Engineer: The target is the Ner winged helix-turn-helix DNA-binding domain-containing protein from Methylobrevis pamukkalensis.

Target sequence: MVDMQTKTLTPQIPEKPAERRAWIKFQLELRGTTFTGLAAELGVTLQAVSNTAFGRPNNRVEARLAQEIGVPQAALFSEHFDSNGQRIRALSARRRHVTPSTPTHNVEFPEAC

Starting antibody Fv: VH: QVQLKQSDAELVKPGASVKISCKASGYTFTHFFMHWVKQKPEQGLDWIGYIGIDDGTTKYNEKFKDKVTLTADKSSSTASMHLNSLTSEDSAVYFCKRRYRGQDYWGQGTTLTVSS VL: DILMTQSHKFMSTSVGDRVSITCKASQDVYNFVAWYQQKPGRSPKVLIYSANQRQTGVPDRFTGSGSGTDFTLTISNVQSEDLTDYFCQQDLQLPLTFGVGTKLELK

Backbone model:
Amino acid sequence: MVDMQTKTLTPQIPEKPAERRAWIKFQLELRGTTFTGLAAELGVTLQAVSNTAFGRPNNRVEARLAQEIGVPQAALFSEHFDSNGQRIRALSARRRHVTPSTPTHNVEFPEAC
Amino acid sequence: QVQLKQSDAELVKPGASVKISCKASGYTFTHFFMHWVKQKPEQGLDWIGYIGIDDGTTKYNEKFKDKVTLTADKSSSTASMHLNSLTSEDSAVYFCKRRYRGQDYWGQGTTLTVSS
Amino acid sequence: DILMTQSHKFMSTSVGDRVSITCKASQDVYNFVAWYQQKPGRSPKVLIYSANQRQTGVPDRFTGSGSGTDFTLTISNVQSEDLTDYFCQQDLQLPLTFGVGTKLELK
Repeated sequence: MVDMQTKTLTPQIPEKPAERRAWIKFQLELRGTTFTGLAAELGVTLQAVSNTAFGRPNNRVEARLAQEIGVPQAALFSEHFDSNGQRIRALSARRRHVTPSTPTHNVEFPEAC
Repeated sequence: QVQLKQSDAELVKPGASVKISCKASGYTFTHFFMHWVKQKPEQGLDWIGYIGIDDGTTKYNEKFKDKVTLTADKSSSTASMHLNSLTSEDSAVYFCKRRYRGQDYWGQGTTLTVSS
Repeated sequence: DILMTQSHKFMSTSVGDRVSITCKASQDVYNFVAWYQQKPGRSPKVLIYSANQRQTGVPDRFTGSGSGTDFTLTISNVQSEDLTDYFCQQDLQLPLTFGVGTKLELK
């Protein structure tokens, strides 16, 4: 009954970017919200949400889309995560590192390997 | 706080038409879909359809598509449900519902009584 | 359409008990199930979404479980205010569909 993918916990999410964005948009409509509504709640542009749903990396927006639909973020945007479930490093993520003056607060950039 | 305020109960005769309204207020923005649900005590809950408040996009449960028309007025954040050719089968409580910041908010319900 | 079946229309319990309300979907709905509570004269209130995620503000005694086709809402340490109606709903696809409800009554 449960197969090796055991994926009764999440549906088959479309892999092609345009189909996945359409699927995400539809799932939001079923729940009563929109890309524009989520953009306003997150304080980002509509384009940021729509582009993220298409596959552009954006950890914060991805997490909200996944939460709203009720699926794991790594299932929704699997290309952004490795087999251990860790987010795949990008150049922008590596730039986290510290240039800023070290205010006592901000900046917890891990060292690049 | 988000609130959905529905219009008052209606008592109408068979064959008439009625409009039930639902106004969103509080921390509401116009970019959402308003869902509508019918409740008869012996039959439970039926999903009627939804409308996008800002662009008027609609989807209907096929069961209601000839009975119900959904409209929206973006400027007042008000969705309305129009029921035509009323019969006793339309007597029910009707709810509007929206989602905001990960939570569902329901209107208080509008009781429609169709009586000859 | 996806049929959501709650096999017990009524269940009797006592304050302090543990009760489980069941719901069966006519096809695989994964974890796309919500549970609602409705008190007389009031609108429904969501308790559980995504099968097992408790909505903010819902007491810990409410627990959702299941996936695929079989779902359960469990109420531990039943309180007198819990003696009311409970509905499951699938939100995988349109039309959205609800179970007919289970009324929890005092034994």

Analyst: All structures here are modelled, and effects on binding are predicted from them rather than measured.

Engineer: Numbering each chain sequentially, what does light-chain Leu96Phe do?

Analyst: Leu96, in CDR-L3, only grazes target Leu30. Computed binding goes up sharply, and this mutant becomes the template. Phenylalanine rests against Leu30, probably filling hydrophobic space that leucine leaves open. Heavy-chain His31, Phe32 and Tyr50 also gain contacts.

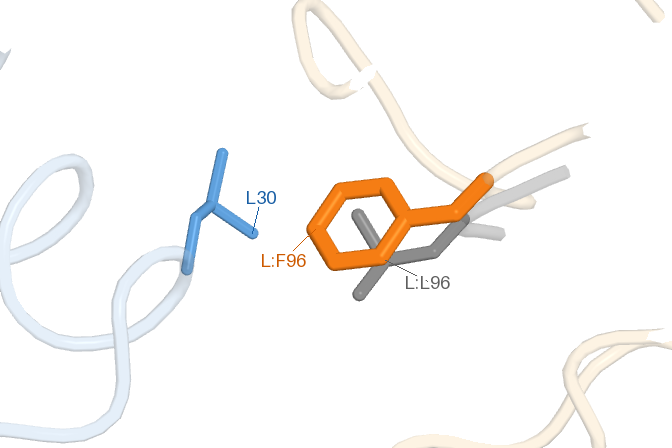
Light-chain Leu96Phe beside target Leu30, with the old side chain gray, the new one orange and the target blue. Here and below, any dashes link polar atoms that lie close in one sampled model; some don't hold up in repeat predictions, and the text doesn't count them.

Engineer: What about heavy-chain Phe33Tyr with light-chain Tyr30Arg?

Analyst: Phe33, in CDR-H1, covers target Glu29, Gly32, Thr33 and Thr34, with a backbone hydrogen bond to Gly32. Tyr30, in CDR-L1, lies along target Leu9 to Pro11. Predicted binding is essentially unchanged, so the template stays. Tyr33 keeps the packing without the hydrogen bond, while Arg30 loses target Thr10. Retaining most of the packing may explain the tolerance.

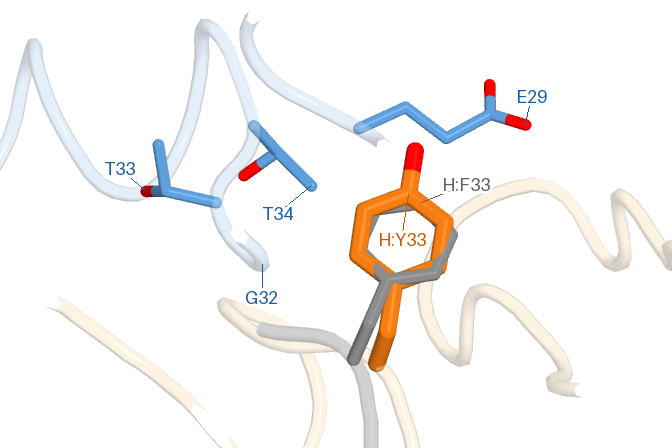
Heavy-chain Phe33Tyr beside target Glu29, Gly32, Thr33 and Thr34.

Engineer: And heavy-chain Tyr50Asp with Lys59His, both in CDR-H2?

Analyst: Tyr50 hydrogen-bonds to target Glu29 and touches Leu30, while Lys59 forms a salt bridge with Glu29. Predicted binding is greatly reduced. No reliable pose emerges, perhaps because Glu29 loses a positive partner and faces another acid.

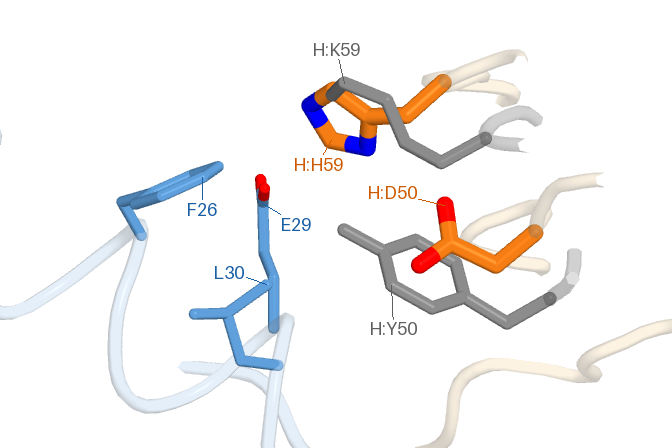
Heavy-chain Tyr50Asp and Lys59His near target Phe26, Glu29 and Leu30.

Engineer: How does light-chain Phe96Gly fare?

Analyst: Phe96 sits against target Leu30. Computed binding goes down steeply. The antibody's placement becomes uncertain, and glycine presumably leaves a cavity where the ring was.

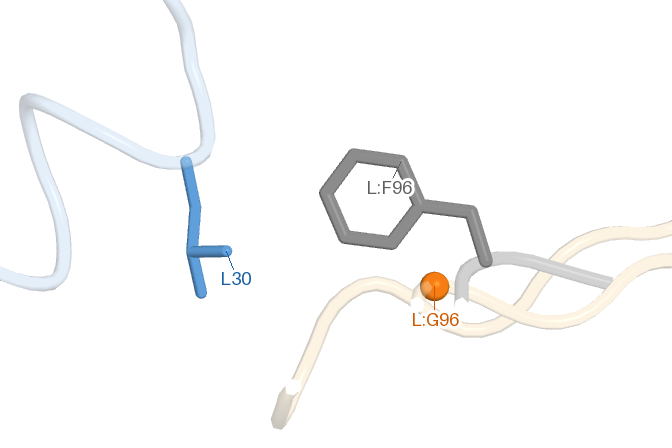
Light-chain Phe96Gly beside target Leu30.

Engineer: What happens with light-chain Leu94Asn?

Analyst: Leu94, in CDR-L3, also touches target Leu30. This edit brings a large reduction in predicted binding. There is no dependable pose, but a polar amide seems a poor partner for that leucine.

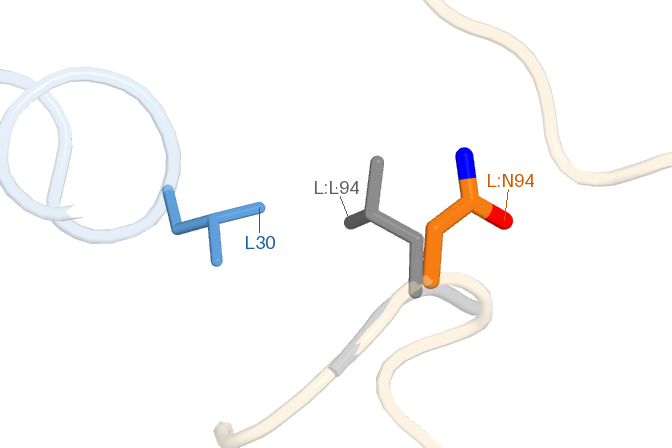
Light-chain Leu94Asn beside target Leu30.

Engineer: And heavy-chain Tyr50Thr with light-chain Phe32His?

Analyst: Tyr50 engages target Glu29 and Leu30, and Phe32, in CDR-L1, meets target Pro11, Arg31 and Val71. Computed binding goes far down, leaving the pose unresolved. Both smaller side chains may give up packing, though their effects cannot be separated.

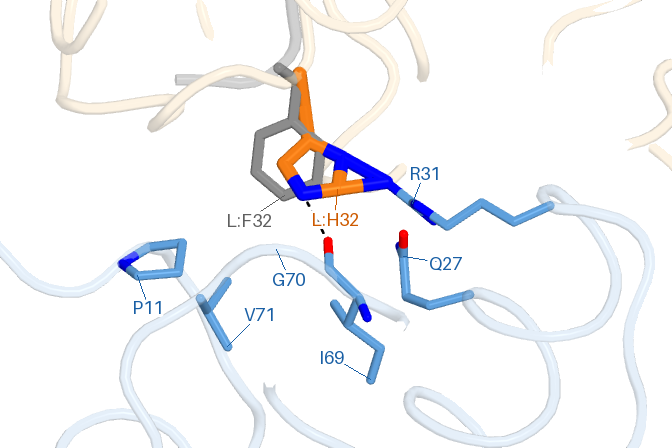
Light-chain Phe32His near target Pro11, Arg31 and Val71.

Engineer: What does heavy-chain Phe33Asp do?

Analyst: Phe33 spans target Glu29 and the loop from Gly32 to Thr34. Predicted binding is strongly reduced, with no trustworthy pose. Aspartate likely sacrifices the ring's broad contact and may repel Glu29.

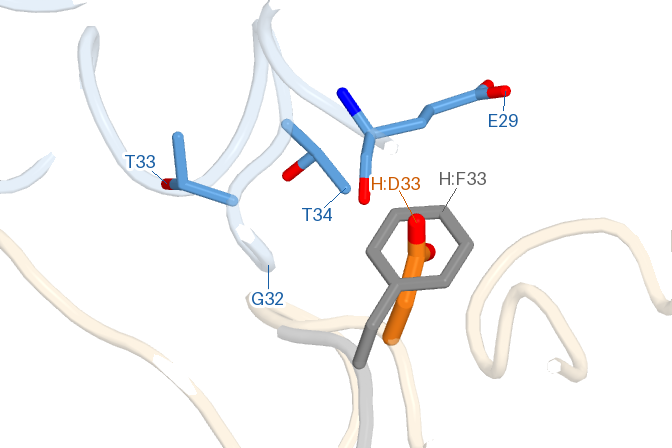
Heavy-chain Phe33Asp beside target Glu29 and Gly32 to Thr34.

Engineer: How about heavy-chain His31Gln with Gly102Asn?

Analyst: His31, in CDR-H1, touches target Thr36 and Gly37, and its backbone hydrogen-bonds to Thr34. Gly102, in CDR-H3, has no lasting contact. Computed binding goes down markedly. Gln31 makes no consistent contact, Asn102 just brushes target Glu68, and heavy-chain Arg99 sits near the like charge of target Arg31. Either edit could be disturbing the fit.

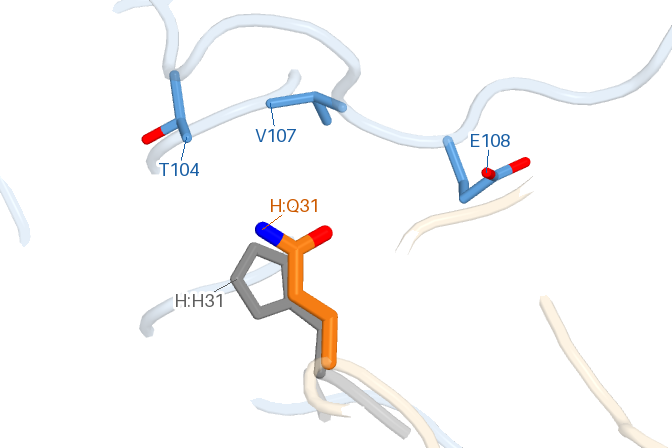
Heavy-chain His31Gln with target Thr104, Val107 and Glu108, the old binder overlaid on the new pose.

Engineer: And heavy-chain Tyr50Ile?

Analyst: Tyr50 contacts target Glu29 and Leu30. Predicted binding is much reduced, and the pose is uncertain. Hydrophobicity alone appears insufficient here, as isoleucine lacks tyrosine's reach and hydrogen-bonding hydroxyl.

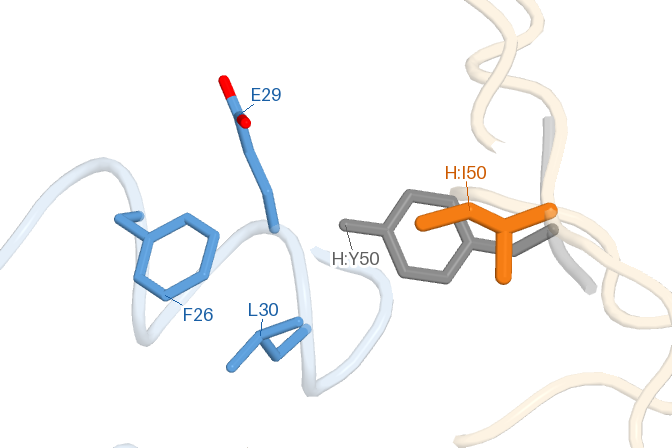
Heavy-chain Tyr50Ile near target Phe26, Glu29 and Leu30.

Engineer: What comes of heavy-chain Phe32Glu?

Analyst: This CDR-H1 ring leans on target Thr33. Computed binding goes down a long way. The pose shifts, Glu32 only skims target Gly32 and Thr34, and heavy-chain Lys59 loses its salt bridge. A ring here probably helps seat the loop.

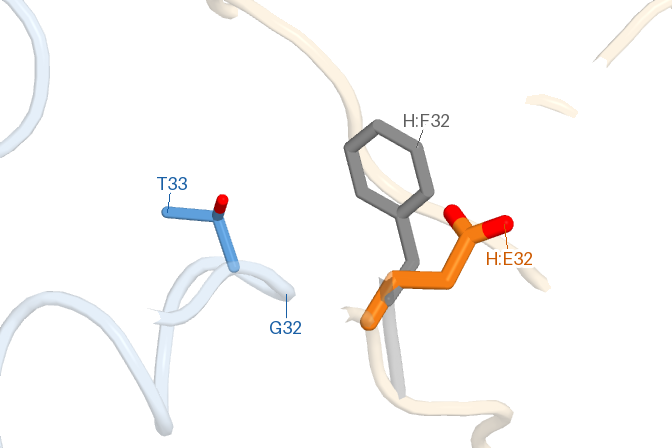
Heavy-chain Phe32Glu near target Gly32 and Thr33, the old binder overlaid on the new pose.

Engineer: What about heavy-chain Lys59His with light-chain Leu92Ile?

Analyst: Lys59 pairs with target Glu29, and Leu92, in CDR-L3, touches target Pro11. The mutant's predicted binding is severely reduced, without a reliable pose. Losing the salt bridge is a plausible cause, but isoleucine's branching could also matter.

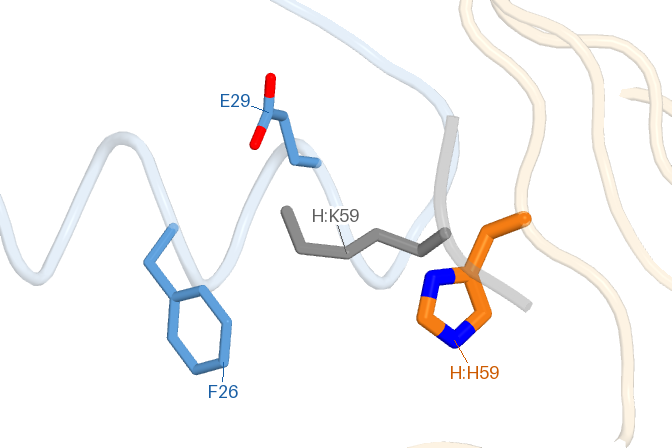
Heavy-chain Lys59His near target Phe26 and Glu29.

Engineer: And light-chain Asp28Pro with Leu94Asn?

Analyst: Asp28, in CDR-L1, has no stable contact, while Leu94 meets target Leu30. Computed binding goes down heavily. Pro28 scarcely reaches target Leu9, Asn94 loses Leu30, and light-chain Phe32 loses target Pro11. Given its effect alone, Leu94Asn could account for the drop.

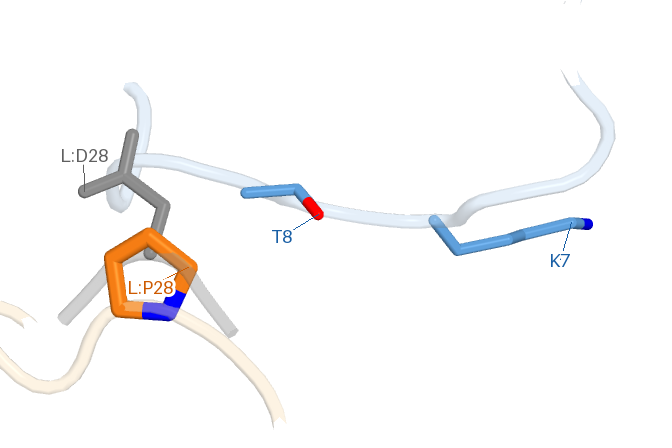
Light-chain Asp28Pro near target Lys7 and Thr8.

Engineer: How does heavy-chain Phe33His do?

Analyst: Phe33 lies across target Glu29 and Gly32 to Thr34. Predicted binding is greatly reduced, and no clear pose forms. With tyrosine tolerated in a paired edit, this site seems to need a larger, less polar ring than histidine's.

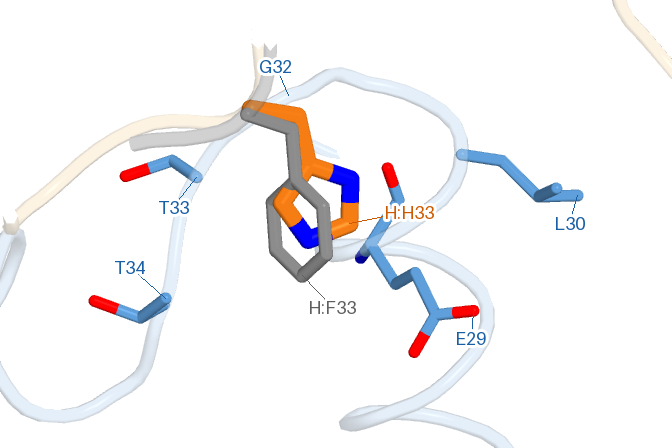
Heavy-chain Phe33His near target Glu29, Leu30 and Gly32 to Thr34, the mutant overlaid on the earlier pose.

Engineer: What about heavy-chain Phe32Tyr with Tyr100Gln?

Analyst: Phe32 touches target Thr33, and Tyr100, in CDR-H3, rests against target Glu41. Predicted binding is improved, and both edits join the template. Tyr32 keeps the Thr33 contact, and both new side chains hydrogen-bond to Glu41. Heavy-chain Arg101 gains target Glu68, while light-chain Leu92 loses target Pro11. Giving Glu41's carboxylate donors likely helps, though neither edit can be credited alone.

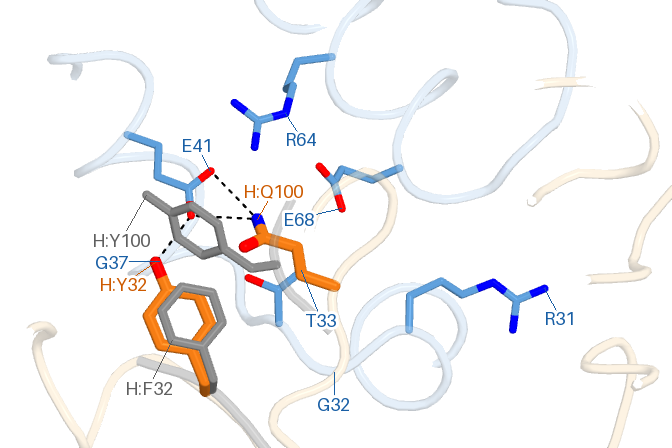
Heavy-chain Phe32Tyr and Tyr100Gln near target Thr33, Glu41 and Glu68.

Engineer: And heavy-chain His31Ala?

Analyst: His31 touches target Thr36 and Gly37 and hydrogen-bonds through its backbone to Thr34. Computed binding holds about level, and the template keeps histidine. Alanine loses the packing but retains the backbone bond, suggesting the ring adds little.

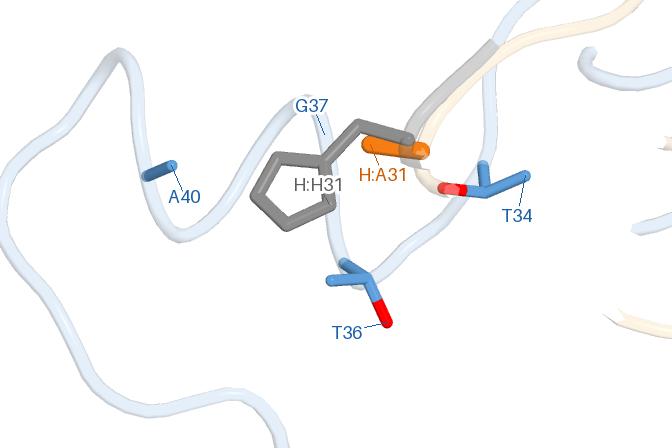
Heavy-chain His31Ala near target Thr34, Thr36, Gly37 and Ala40.

Engineer: What does light-chain Phe32Trp do?

Analyst: Phe32 lies against target Pro11 and Arg31. Computed binding goes down, so the template stands. Tryptophan touches target Pro11, Trp23, Gln27 and Val71 and hydrogen-bonds to the backbones of Ile69 and Gly70. These gains do not explain the decline, though losing Arg31 might.

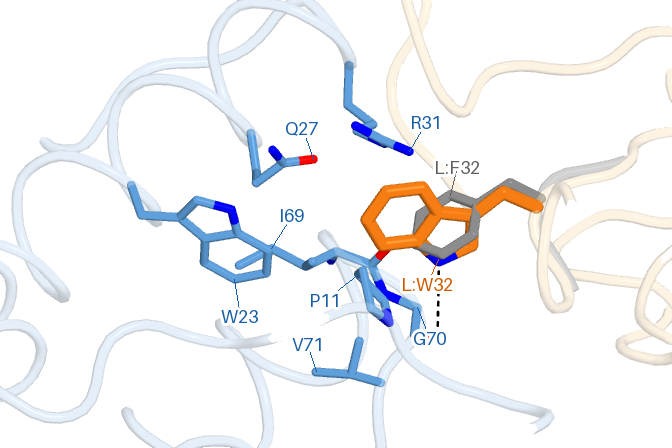
Light-chain Phe32Trp among target Pro11, Trp23, Gln27, Arg31 and Ile69 to Val71.

Engineer: Which design is best overall?

Analyst: The template carrying light-chain Leu96Phe and heavy-chain Phe32Tyr and Tyr100Gln. Its predicted binding is greatly improved over the start, and its interface is modelled with confidence.

Final design: VH: QVQLKQSDAELVKPGASVKISCKASGYTFTHYFMHWVKQKPEQGLDWIGYIGIDDGTTKYNEKFKDKVTLTADKSSSTASMHLNSLTSEDSAVYFCKRRQRGQDYWGQGTTLTVSS VL: DILMTQSHKFMSTSVGDRVSITCKASQDVYNFVAWYQQKPGRSPKVLIYSANQRQTGVPDRFTGSGSGTDFTLTISNVQSEDLTDYFCQQDLQLPFTFGVGTKLELK

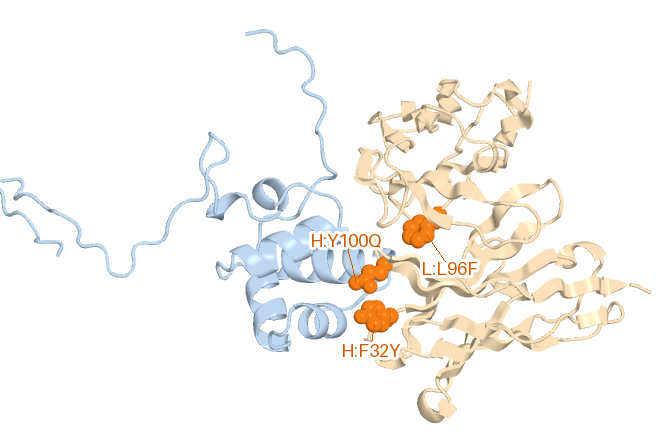
The final complex, with the target pale blue, the binder pale orange and side chains differing from the start as orange spheres.

Engineer: What does this target want from a binder?

Analyst: The predictions favor hydrophobic cover for target Leu30, from phenylalanine at light-chain 96 and leucine at 94. They favor donors for the target's acids: heavy-chain Tyr50 and probably Lys59 for Glu29, and heavy-chain Tyr32 with Gln100 for Glu41. Heavy-chain 33 suits a six-membered aromatic ring, and light-chain 32 does best with phenylalanine, while heavy-chain 31 appears to contribute mainly through its backbone.

They argue against small or polar replacements in the light-chain patch around Leu30, acids replacing the heavy-chain rings at 32, 33 and probably 50, and extra bulk at light-chain 32, even when it adds contacts.